The binder covers a largely helical surface of the arginine repressor from Eubacteriales, where nonpolar side chains lie among polar and charged ones. All structures and binding changes described here are computed, and none is measured.

Target sequence: MNELEKENVKSRRQKKILELIRRQPIKTQTMLKEYLGPEGIHVTQATLSRDIREMNLIKGVNGEGYIQSGIISKHQISHRLFVLFSMAVRAVEQSGNVVVITCEPGMAASVCSFIDELGWNEIVGTIAGNNTIFVITREGTSYQLAEQFRNISS

Starting minibinder, 88 residues: SAPLRAARRRHRERRRRRGLDGPEGALDDAVFVLVAALIELIAEKRRSGEIDDATAEERFDLLKEAASFMEDDDQDELARLRRALEAQ

In the starting model, binder helix 2 lies across target Leu84, Met87, Met107, Phe114 and Glu117, while helix 3 also meets target Met87. This design is the initial running best, and all mutations are in the binder.

The loop mutations p.Glu24Trp and p.Glu71Tyr together leave predicted binding essentially unchanged. Glu24 has no steady partner, whereas Trp24 lies against target Lys15, Leu18 and Glu19 and hydrogen-bonds to the Lys15 backbone. Binder position 71 loses its contact with target Gln45, and the pose shifts. Gains and losses may cancel, and neither mutation is kept.

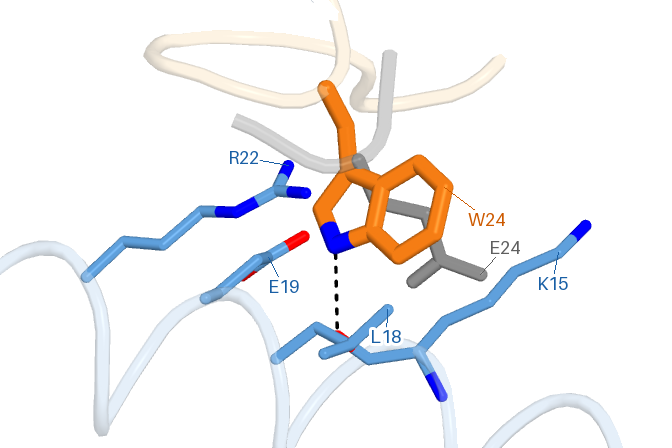
The p.Glu24Trp site, with the old side chain overlaid in gray, the new one in orange, and target Lys15, Leu18, Glu19 and Arg22 in blue. Here and below, any dashes link polar atoms that lie close in one sampled model; the text goes by what most predictions agree on, which may be fewer bonds.

In helix 2, p.Leu34Ile reduces predicted binding. Both side chains contact target Leu84, Ser110 and Val111, but only leucine reaches target Phe114. Branching nearer the backbone probably fits this nonpolar site less well, and leucine stays.

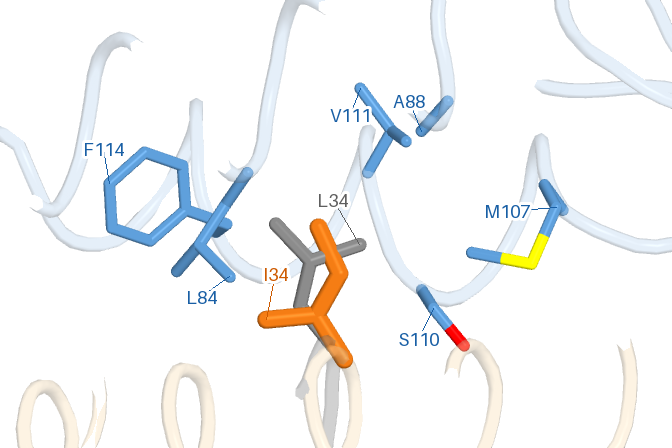
The p.Leu34Ile site among target Leu84, Ser110, Val111 and Phe114.

Predicted binding is improved by p.Ala37Asp, also in helix 2. Aspartate preserves alanine's contact with target Met107 and adds a hydrogen bond to target Ser110, whose hydroxyl suits a carboxylate. That bond plausibly contributes, although the backbone of binder Ala66 also gains one to target Arg80. This mutant becomes the running best.

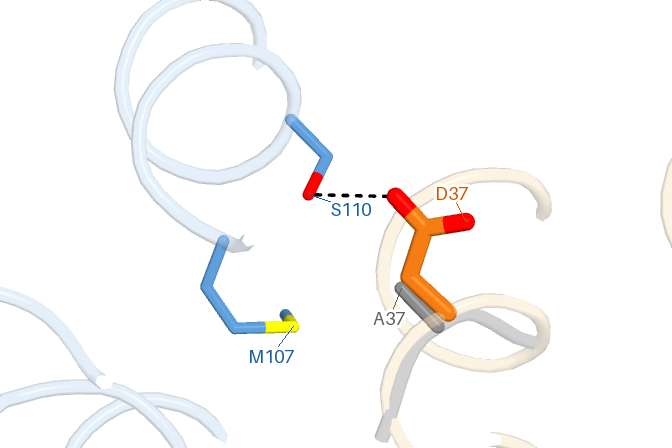
The p.Ala37Asp site beside target Met107 and Ser110.

The loop mutation p.Phe69Val is predicted to destabilize the complex greatly. Phe69 rests against target Ile52, Arg53 and Arg80, and its backbone hydrogen-bonds to target Gln29 and Ser49. Valine contacts target Arg80 and Leu81 in a shifted pose, which also separates binder Leu34 from target Val111 and breaks the new Arg80 hydrogen bond. The cost may reflect this wider rearrangement, and phenylalanine is retained.

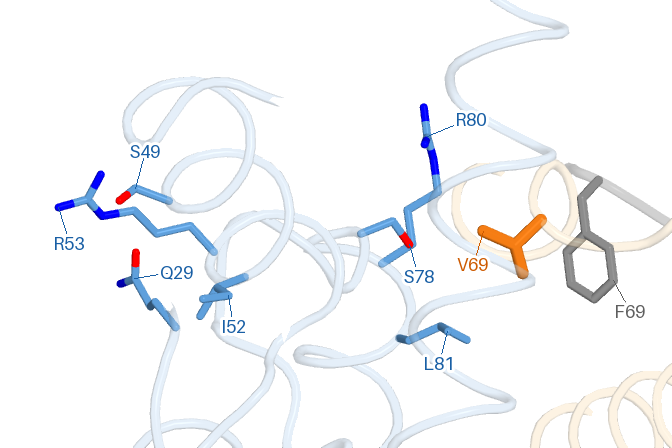
The p.Phe69Val site with target Gln29, Ser49, Ile52, Arg53, Arg80 and Leu81.

With p.Leu62Phe in helix 3, predicted binding stays about level. Leucine lies against target Met87, while the bulkier ring only grazes target Val83. As the pose shifts, binder Arg59 also leaves target Met87, but new contacts with target Gly70, Ile71 and Ile72 may compensate. The mutant is set aside.

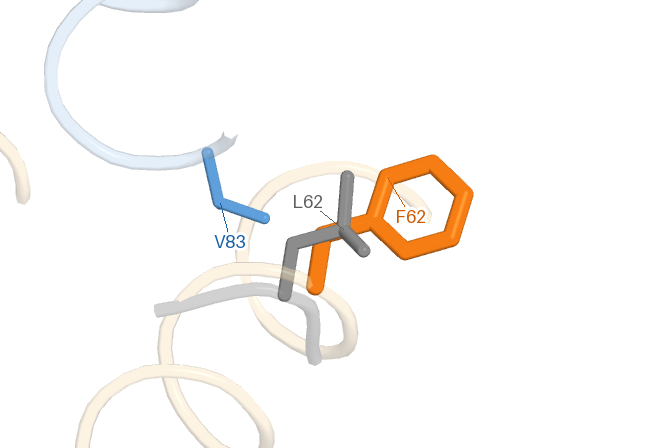
Overlay for p.Leu62Phe near target Val83.

The helix 2 mutation p.Asp28Ser has little effect on predicted binding. Serine gives up aspartate's salt bridge to target Arg53, and the pose moves, taking binder Arg59 and Leu62 off target Met87. The bridge appears dispensable, though the running best keeps aspartate.

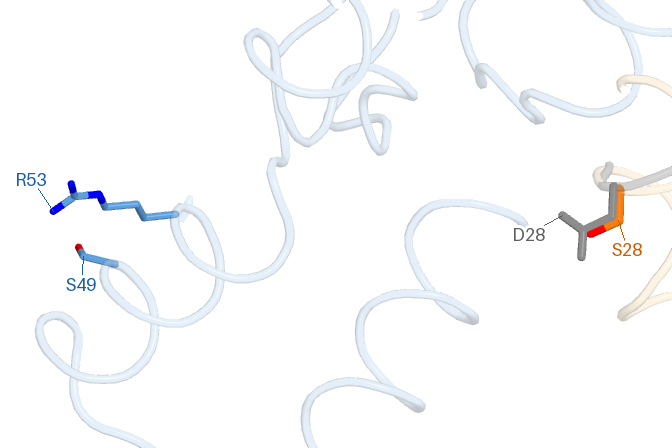
The p.Asp28Ser site with target Ser49 and Arg53.

In helix 3, p.Glu65Asp leaves predicted binding about the same. Glutamate only brushes target Ile58, Lys59, His79 and Arg80, and aspartate settles against Ile58. Shortening a loosely engaged side chain while preserving its charge seems to matter little, and the change is dropped.

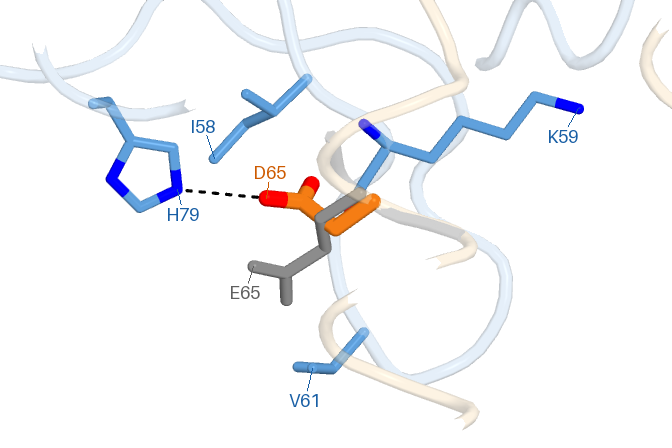
The p.Glu65Asp site near target Ile58, Lys59, Val61 and His79.

Introducing p.Leu38Glu into helix 2 sharply reduces predicted binding. Leucine nestles among target Leu84, Met87, Ala88 and Met107, whereas the mutant cannot be placed reliably on the target. Burying a carboxylate among these nonpolar groups is probably costly, and leucine is kept.

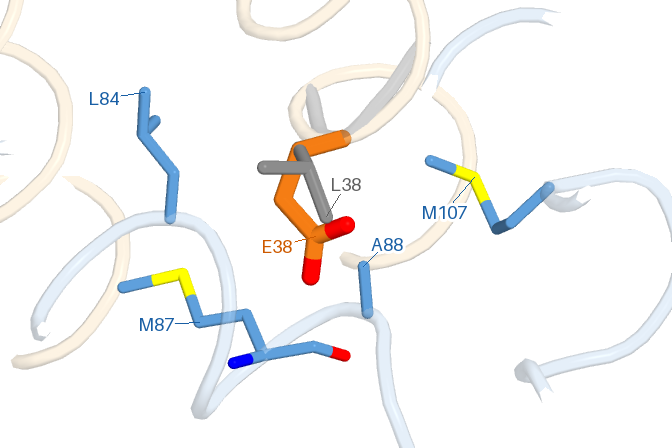
The p.Leu38Glu mutant laid onto the earlier pose, with target Leu84, Met87, Ala88 and Met107.

Together, p.Val31Thr in helix 2 and p.Ala66Val in helix 3 are predicted to stabilize the complex. Binder position 31 goes from resting on target Phe114 to skimming it. Ala66 touches target Val83 and makes a backbone hydrogen bond to target Arg80, while Val66 fits against target Arg80, Val83 and Leu84. Fuller nonpolar packing could explain the gain, but neither mutation is tested alone. Both enter the running best.

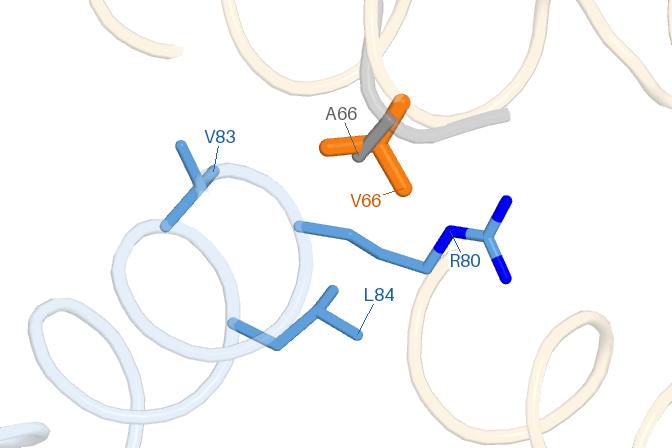
Overlay for p.Ala66Val with target Arg80, Val83 and Leu84.

On this background, p.Thr31Leu leaves predicted binding effectively unchanged. Leucine restores firmer contact with target Phe114, which binder Ala30 now also leans on. The extra packing brings no evident benefit, suggesting a tolerant position, and threonine remains.

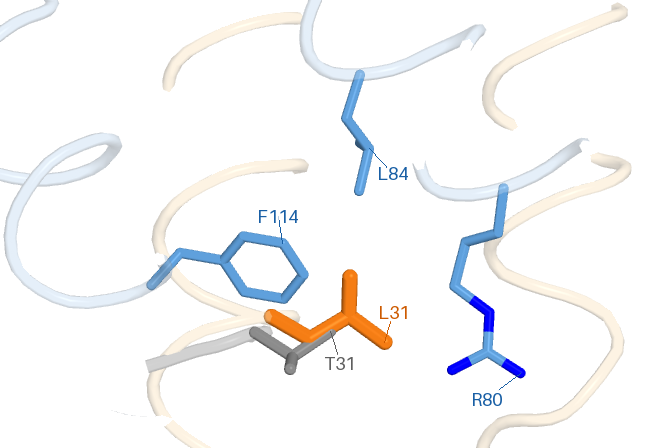
The p.Thr31Leu site with target Arg80, Leu84 and Phe114.

Predicted binding hardly moves with the loop mutation p.Glu24Asp. Glutamate sits near the like-charged target Glu19, while aspartate makes marginal contact with target Arg50. As with tryptophan earlier, the outcome suggests that this position contributes little, and glutamate stays.

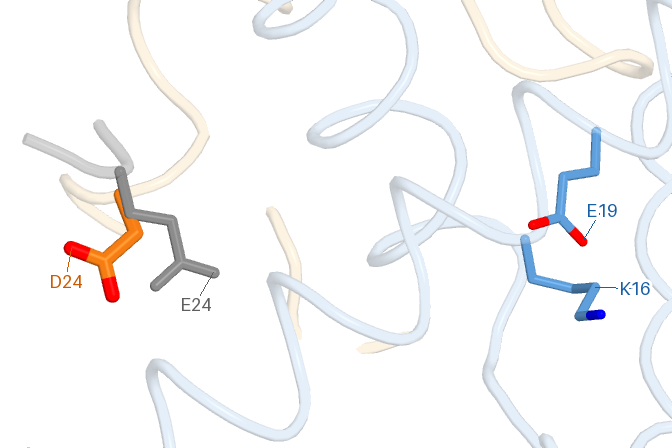
The p.Glu24Asp site near target Lys16 and Glu19.

In helix 2, p.Ala30Ile is predicted to destabilize the complex severely. Alanine lightly touches target Ser113, Phe114 and Glu117, and isoleucine engages the same residues more fully, so the contacts alone do not explain the loss. A bulky, β-branched residue may crowd the closely apposed helices. Alanine is retained.

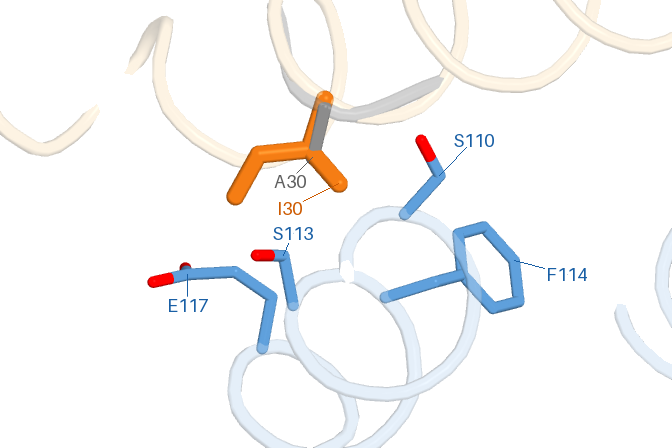
Overlay for p.Ala30Ile with target Ser110, Ser113, Phe114 and Glu117.

The helix 2 mutant p.Asp28Glu roughly matches the running best in predicted binding. In the current model, Asp28 forms a salt bridge with target Lys15, whereas glutamate finds no steady partner. Like the serine mutant, this suggests that a bridge here adds little. Aspartate stays.

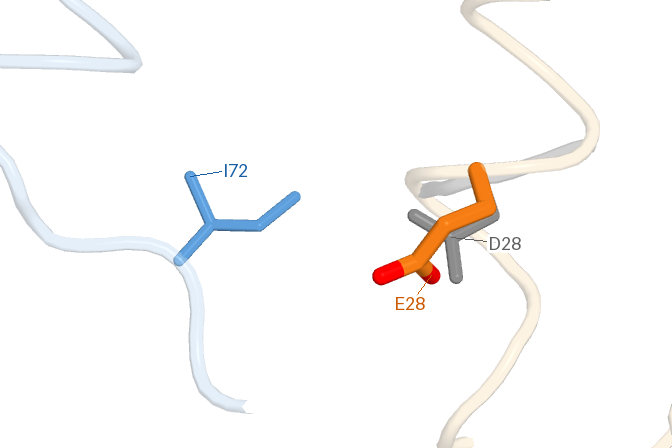
Overlay for p.Asp28Glu near target Ile72.

Predicted binding is reduced by p.Leu62Ile in helix 3. Both isomers contact target Val83 and Met87, so no lost partner accounts for the result. Since phenylalanine is tolerated in an earlier background, the cause may be β-branching, which suits helices less well. Leucine is kept.

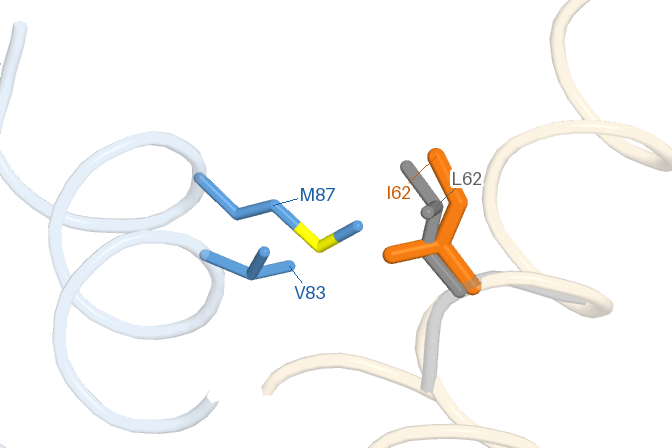
Overlay for p.Leu62Ile with target Val83 and Met87.

The loop mutation p.Pro23Arg makes no appreciable difference to predicted binding. Neither residue holds a lasting contact with the target, which probably leaves the added charge without a role. Proline remains.

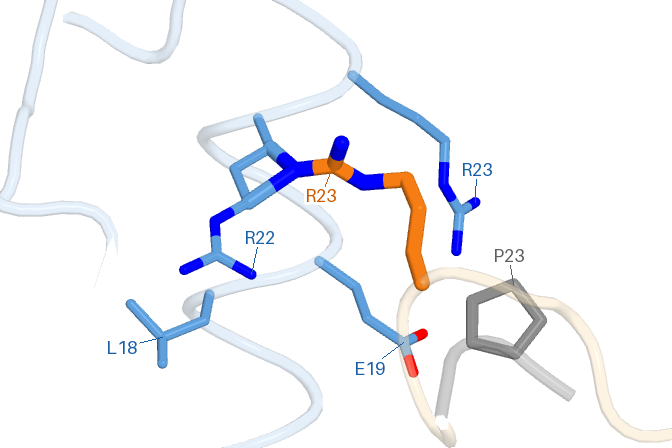
The p.Pro23Arg site with target Leu18, Glu19, Arg22 and Arg23.

Combining p.Leu27Val in helix 2 with p.Phe69His in the loop after helix 3 greatly reduces predicted binding. In the running best, Leu27 covers target Phe114 and Glu117, and Phe69 now lies against target Glu7. The mutant has no dependable modelled placement and is discarded. Valine's shorter reach, histidine's polarity or both could be responsible.

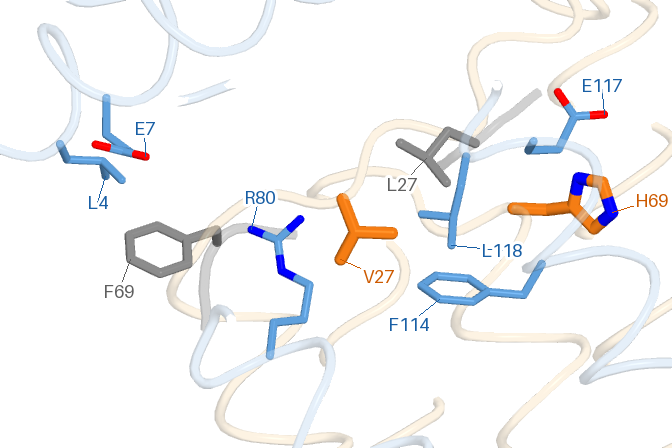
The mutant carrying p.Leu27Val and p.Phe69His laid onto the earlier pose, with target Glu7, Arg80, Phe114 and Glu117.

The best design overall carries p.Val31Thr, p.Ala37Asp and p.Ala66Val. Its interface is confidently modelled, and its predicted binding is greatly improved over the start.

Final sequence: SAPLRAARRRHRERRRRRGLDGPEGALDDATFVLVADLIELIAEKRRSGEIDDATAEERFDLLKEVASFMEDDDQDELARLRRALEAQ

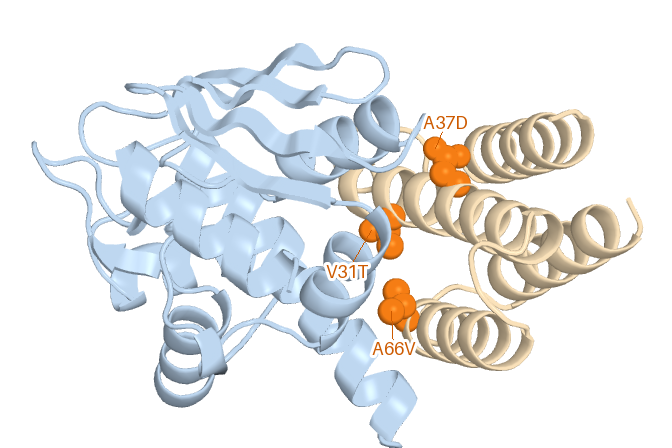
The final complex, with the target in pale blue, the binder in pale orange and the side chains that differ from the start as orange spheres.

Against this target, the predictions favor a closely fitted nonpolar face on binder helices 2 and 3. Leucine is preferred at binder positions 34, 38 and 62, which together cover target Val83, Leu84, Met87, Met107 and Phe114. Binder position 30 favors a small side chain, and position 37 an aspartate able to hydrogen-bond to target Ser110. Phenylalanine is favored at binder position 69, although its partners vary between models. Binder Leu27 and Val66 extend the nonpolar face, with support only from paired mutations.

The predictions disfavor a carboxylate at binder position 38, isoleucine at 30, 34 or 62, and valine at 69. Changes at binder positions 23, 24, 28 and 65 make little computed difference, and added contacts alone are no assurance of better predicted binding.